# Editing a minibinder against a DUF4440 domain-containing protein

The target was a DUF4440 domain-containing protein from Rhodanobacteraceae, and the sequence used may represent one domain of it.

Target sequence: MCKPYLFRIGTRCVAVLSMTTLSVHAATAVARAGANETGRSEAAVIAVDQHWLAAELDGDTAWLDGMLLPEYRSVGADGVVHAKAAILAHAVKNRGNDAERRKVDTWLKAHPSGKAVVIHGDTAILTFYDPQLGAANGVRSSDIFVYAGGRWHALYS

Starting binder, a 91-residue minibinder: SSSSAERDVRRAYSIAAIFLRRAYRTAAGGDDDEANKKALLDGARRAYRNLARRSKSPEAVKAVAKESLAFLKSLLGVDDDDDDDDLFDDD

The predicted pose of the binder on its target:
């Protein structure tokens, strides 16, 4: 009964159909031009995370819907839990906002945070942090990914 | 000591990068999300006060903190008001 079948019936067929010929050629070209997102590796987790932010800024809800698990949750600093639908709705609002996208891209290129990935089986934890601040004074943000269906999916932030 | 100042400046910039990502993870640009925006900014303010307090180059940290908070406010659509003029005055 734990069937993703209901979720697939719900609307997600378009990505599958578009992958017959063009997706294979595009995936091959993207794989050589960009980071490998499908490997069971630290580099793949980092590549998925970079794509995640780009997709939110571009409003690419098709990619976000496929990457975020249906049970994805994030906890705000005020303790409020947000579900996948909130992420998708926010991404829609970003469509066409080139100024915000440029501002974010420029900042992160000039001022990247540290990253660490721990992989254990099908689970990965990506942590953004400055390792020199330490636990008592540190600022950390972690994302939990699960490997399934040949790719990493976000579960929790 | 100059290498210490450089590290502390890098740490200060990375704090903003972390909170920027949290904003997108929690959809902080949405309607009726003022409590989340405030909590994000307060977390960043706390991190900058702690870093400046411990730094051997506190003035460099404070300058970066003010720049970085203005950036975060701009992304969140929060007015760049006087709340941060006194961020370090009592420290």
């Amino acid at each position: 009964m734990c069937k993703p079948y209901l979720f697939r019936i719900g609307t997600r067929c378009v990505a599958v159909l578009s992958m017959t010929t063009l997706s294979v050629h595009a995936a091959t070209a993207v794989a050589r031009a960009g980071a490998n997102e499908t490997g069971r590796s630290e580099a793949a987790v980092i590549a998925v995370d970079q794509h995640w932010l780009a997709a939110e800024l571009d409003g690419d809800t098709a990619w976000l819907d496929g990457m975020l698990l249906p049970e994805y949750r994030s906890v705000g600093a005020d303790g409020v839990v947000h579900a996948k639908a909130a992420i998708l709705a926010h991404a829609v609002k970003n469509r066409g906002n080139d100024a915000e996208r440029r501002k974010v891209d420029t900042w992160l290129k000039a001022h990247p945070s540290g990253k660490a990935v721990v992989i254990h089986g099908d689970t990965a934890i990506l942590t953004f942090y400055d390792p020199q601040l330490g636990a008592a004074n540190g600022v950390r943000s972690s994302d939990i990914f699960v490997y399934a269906g040949g790719r990493w999916h976000a579960l929790y932030s | 000591s100059s290498s210490s100042a450089e590290r502390d400046v890098r740490r200060a910039y990375s704090i903003a990068a972390i909170f920027l990502r949290r904003a997108y993870r929690t959809a902080a640009g949405g309607d009726d999300d003022e409590a989340n925006k405030k909590a994000l900014l307060d977390g960043a303010r706390r991190a900058y006060r702690n870093l400046a307090r411990r730094s051997k180059s506190p003035e460099a940290v404070k300058a970066v903190a003010k720049e970085s908070l203005a950036f975060l406010k701009s992304l969140l659509g929060v007015d760049d008001d006087d709340d941060d003029d006194d961020l370090f005055d009592d420290d």

The target's site combined helices, strands and loops. One helix displayed K103, V104, W107 and L108, with H111 just beyond it. F128, Y129 and V139 offered another nonpolar surface beside D130, while the acidic D49 and D143 lay near W52. The binder's first helix made most of the contacts, its second met the target's A77 and D78, and its third lay against K103 and W107.

All structures and outcomes here came from computation, and no affinity was measured. Each design was built from, and compared with, the best one so far, called the reference. Edits always refer to binder residues.

## Design 1: S14→K/R22→L/T26→N/R54→L

These four edits were predicted to destabilize the complex severely. In the starting binder, S14 hydrogen-bonded to the target's D130, and R22 to the target's S141 and V75 backbone. T26 rested on target G76, while R54 only grazed target L133. The variant had no reliable placement, so its contacts were unknown. Leucine cannot make arginine's side-chain hydrogen bonds, but no single edit could be blamed.

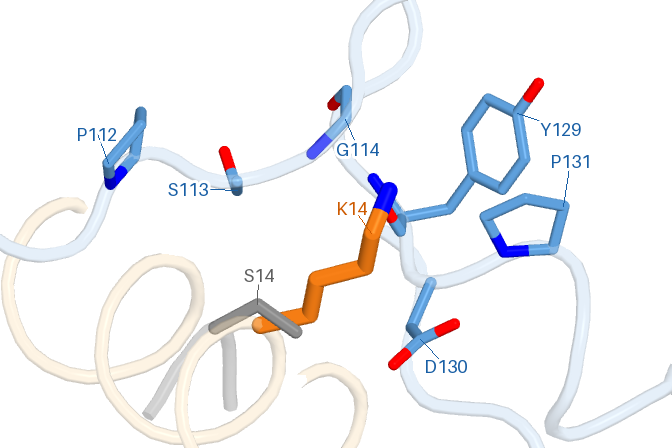
S14→K near target P112, S113 and D130, with the variant overlaid on the reference pose; the old side chain is gray, the new one orange and target residues blue. Here and below, any dashes link polar atoms that lie close in one sampled model; the text goes by what most predictions agree on, which may be fewer bonds.

## Design 2: R11→W/A39→L/R54→Q/E67→Q

This design was expected to be a much weaker binder. R11 had lain against the target's D130, Q132 and L133, and A39 against its A77 and D78. Binder R54 and E67 were peripheral. No dependable complex emerged. Tryptophan and leucine may have been too bulky for these spots, though neither was tested alone.

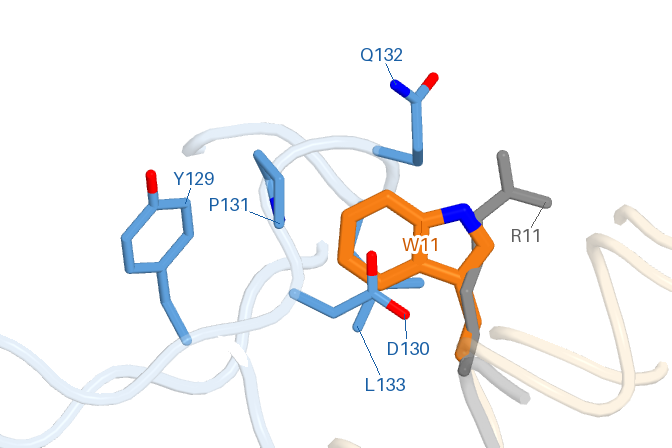
R11→W near target D130, Q132 and L133, with the variant overlaid on the reference pose.

## Design 3: Y13→F/A16→I/L20→F/R22→M

The combination was predicted to be very harmful. Binder Y13 had contacted the target's W107 and H111, A16 its W107, and L20 its V104 and L108. The edits enlarged two of these side chains and removed polar groups at 13 and 22, leaving no credible pose. Extra hydrophobic bulk helps only where there is room, so crowding was one possible cause.

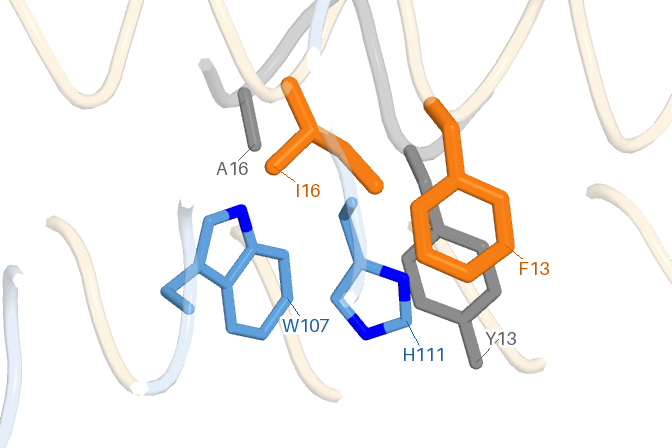
Y13→F/A16→I beside target W107 and H111, with the variant overlaid on the reference pose.

## Design 4: S14→A

On its own, S14→A was predicted to destabilize the complex greatly. Alanine lacks the hydroxyl that let serine hydrogen-bond to the target's D130, and the variant could not be placed with confidence. Because alanine adds no bulk and favors helices, the missing polar interaction was the likeliest explanation.

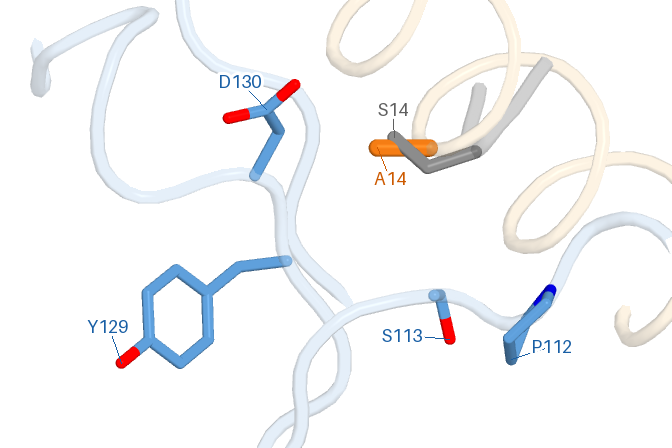
S14→A near target S113 and D130, with the variant overlaid on the reference pose.

## Design 5: R21→V

Valine at 21 was expected to give a far weaker binder. The arginine had reached the target's L108 and F128 and hydrogen-bonded to its S113, despite the like charge of target K115 nearby. The variant adopted a different pose, with valine against target T123 and V146. A short, branched side chain probably could not span the original gap.

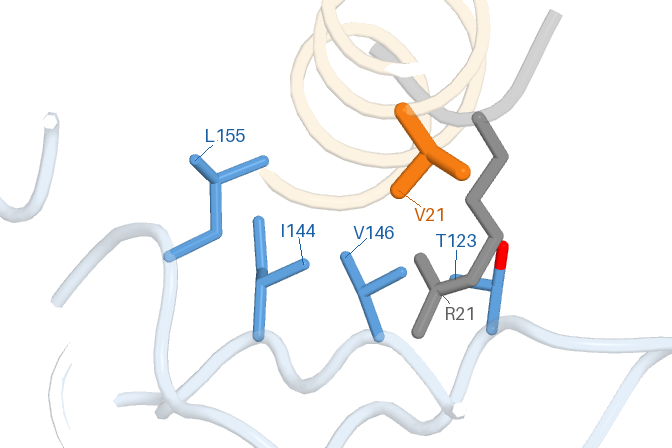
R21→V near target T123 and V146, with the old binder overlaid on the new pose.

## Design 6: R25→E

This charge reversal was predicted to be highly harmful. Binder R25 had formed salt bridges with the target's D49 and D143 and lain against its W52 and S157. No trustworthy pose was found with glutamate, which presumably replaced attraction to the two aspartates with repulsion.

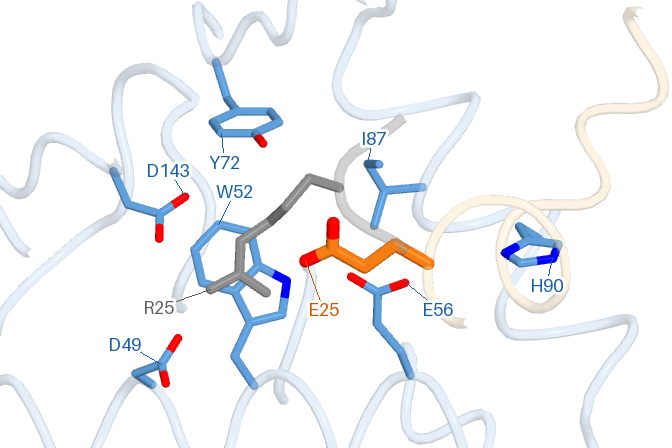
R25→E near target D49, W52 and D143, with the variant overlaid on the reference pose.

## Design 7: F71→Y

A large destabilization of the complex was predicted for F71→Y. The phenylalanine, on the binder's third helix, had nestled against the target's K103 and W107. Tyrosine adds only a hydroxyl, yet the binder's placement became uncertain. That group may have lacked room or a polar partner, although the contacts did not establish either.

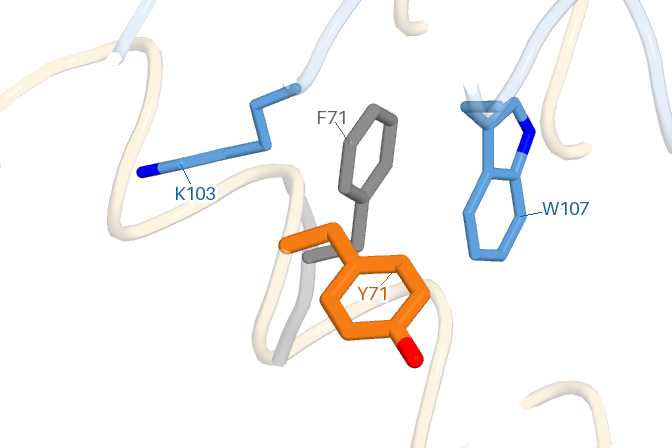
F71→Y beside target K103 and W107, with the variant overlaid on the reference pose.

## Design 8: R21→Y/N50→Q/R54→W/F71→E

Together, these edits were expected to make a much weaker binder. N50 and R54, on the binder's second helix, had little or no contact with the target. The other edits removed the arginine lying on target F128 and put a carboxylate in place of the ring against target W107. Either could have mattered, but with no reliable pose and four changes, their effects were inseparable.

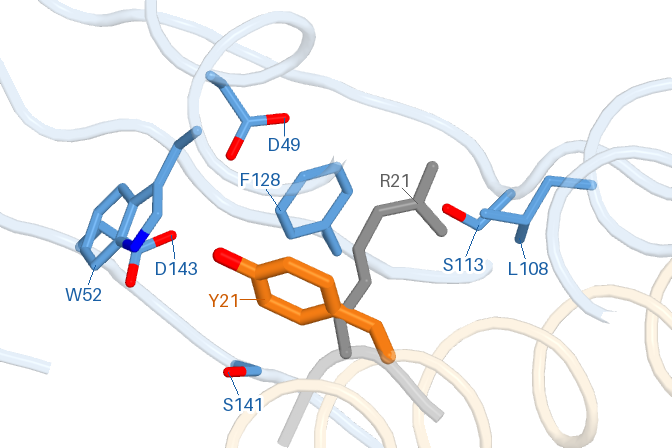
R21→Y near target L108, S113 and F128, with the variant overlaid on the reference pose.

## Design 9: F71→V

This edit was predicted to be very harmful, and it yielded no convincing complex. Valine is nonpolar but probably too short to cover the target's K103 and W107 as phenylalanine had. Taken with the tyrosine result, this suggested that position 71 needed a particular size and shape as well as hydrophobicity.

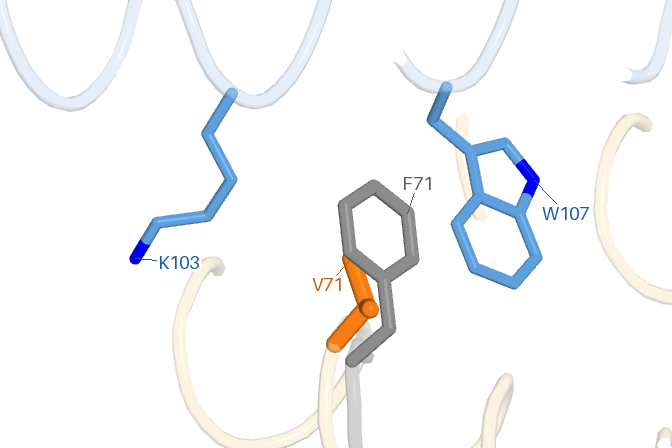
F71→V beside target K103 and W107, with the variant overlaid on the reference pose.

## Design 10: R54→D

Aspartate at 54 was predicted to destabilize the complex sharply, with no pose that could be trusted. The arginine had merely brushed the target's L133, so interface contacts did not explain the result. An effect on the binder's own fold was possible. Every other design that replaced R54 had also fared badly, which made their accompanying edits harder to judge.

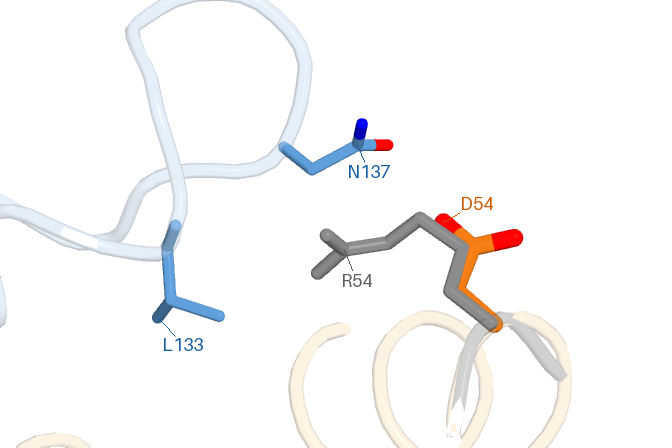
R54→D near target L133 and N137, with the variant overlaid on the reference pose.

## Design 11: Y13→R

Y13→R was predicted to be helpful, and this design became the reference. Tyrosine had touched both W107 and H111 on the target, whereas arginine touched only H111. Nearby, binder S14 gained a hydrogen bond to the target's P112 backbone and packed against its D130, while binder A16 met target H111. Binder Y24 lost contact with target V104, and binder S74 its hydrogen bond to target K103. Replacing the rigid ring with a flexible chain may have let the first helix settle better against the target's H111–P112 loop.

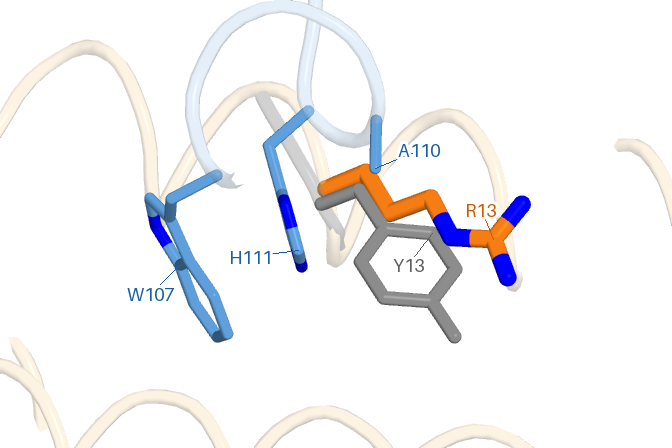
Y13→R beside target W107, A110 and H111.

## Design 12: A17→S

Added to the new reference, A17→S was predicted to be harmless, with no clear gain. Serine kept alanine's contact with the target's H111 and added a hydrogen bond to its backbone. Meanwhile, binder R21 lost its hydrogen bond to target S113, so the changes may have offset each other. The reference stayed as it was.

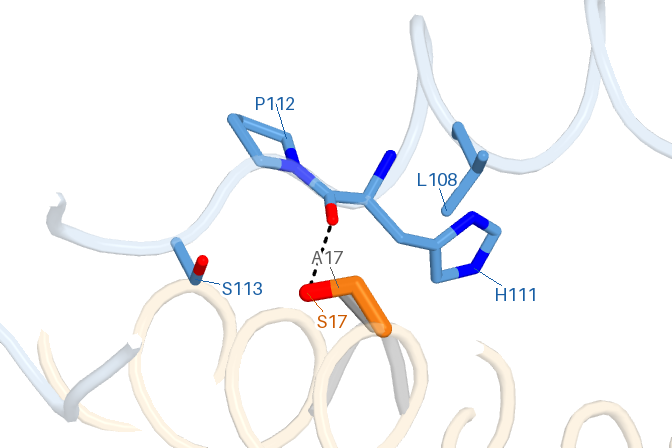
A17→S near target H111, P112 and S113.

## Design 13: A17→S/R22→K/Y24→L/A27→G

This design was expected to be a stronger binder, and all four edits joined Y13→R in the reference. S17 again bonded to the target's H111 backbone. K22 stayed against target S141 but exchanged arginine's hydrogen bonds, to S141 and the V75 and S157 backbones, for one to the R140 backbone. Y24 had touched the target's L53, E56, L57 and H90 and bonded to its E100, whereas L24 touched only E56. G27 loosened alanine's contact with target A86 and H90.

Elsewhere, binder R21 gained a salt bridge to target D49 while losing its bond to S113. Binder T26 moved from target G76 to H82, A28 met target H90, and L20 lost contact with target W107. Smaller side chains at 24 and 27 may have allowed this end of the helix to reseat. A17→S alone had been neutral, but no single edit could be credited.

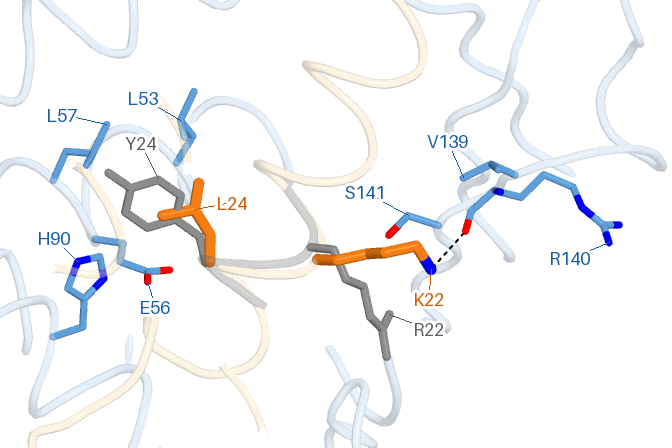
Y24→L/R22→K near target E56, H90, R140 and S141.

## Design 14: R25→H/G29→N/A35→W/E67→N

These edits were predicted to destabilize the complex greatly. H25 still lay against the target's W52 and hydrogen-bonded to its E56, but arginine's salt bridges to D49 and D143 were gone. W35 only skimmed target D78, where alanine had packed. N29 lost glycine's faint contact with target K93, and position 67 stayed marginal. Binder K22 also lost its bond to the target's R140 backbone.

Histidine is shorter than arginine and usually uncharged. The lost salt bridges were therefore the leading suspect, consistent with R25→E, although this edit was not isolated.

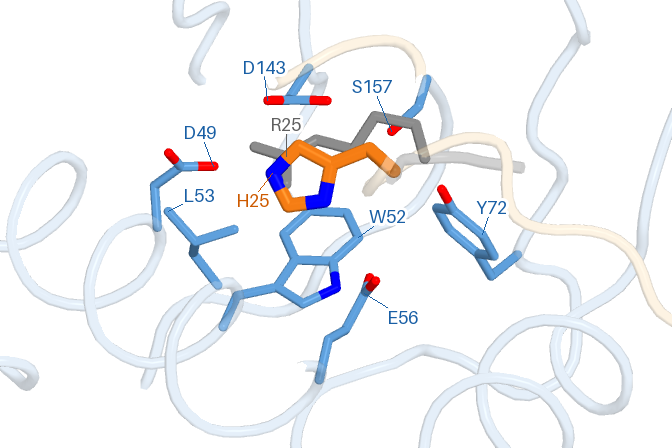
R25→H near target D49, W52, E56 and D143.

## Design 15: A35→S

A35→S was predicted to leave the stability of the complex essentially unchanged, and it was not carried forward. Serine preserved alanine's contact with the target's D78 and added a hydrogen bond to it. That bond may have been worth little because water already serves both groups well.

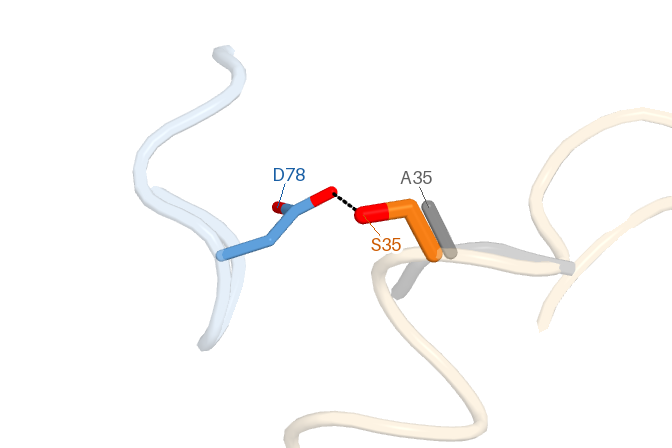
A35→S beside target D78.

## The final design

Design 13 was the best overall, carrying Y13→R/A17→S/R22→K/Y24→L/A27→G. It had a confidently modelled interface and was expected to be a stronger binder than the starting design.

Final sequence: SSSSAERDVRRARSIASIFLRKALRTGAGGDDDEANKKALLDGARRAYRNLARRSKSPEAVKAVAKESLAFLKSLLGVDDDDDDDDLFDDD

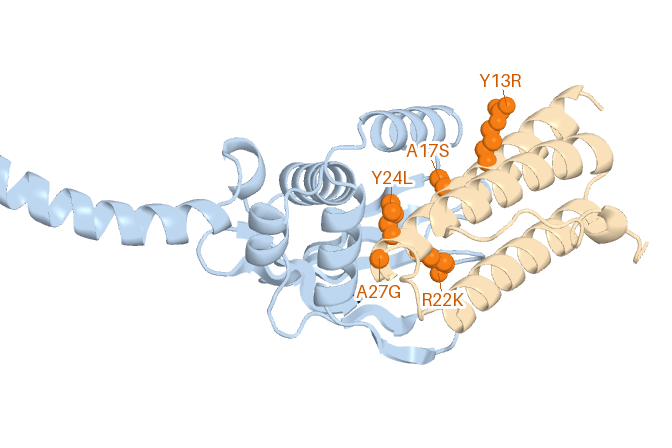
The whole final complex, with the target pale blue, the binder pale orange and side chains that differ from the start as orange spheres.

## What this target wants from a binder

The predictions favored long, positive side chains on the binder's first helix: R25 paired with the target's D49 and D143, and R21 reaching its D49 and F128. They also favored serine at 14, near the target's D130 and P112, and phenylalanine at 71, against its K103, V104 and W107. Binder I18, F19 and L20 supplied further nonpolar packing, though none was tested alone.

Arginine was preferred to tyrosine at 13, beside target H111. K22, L24 and G27 were supported only as a group, together with S17. Alanine and serine served about equally at 17 and 35, so an extra hydrogen bond did not guarantee a predicted gain.

The predictions argued against reversing the charge at 25 or 54, shortening 21 to valine, removing the hydroxyl at 14, and putting tyrosine or valine at 71. Most of these sensitivities were seen in the starting binder and were not retested in the final one.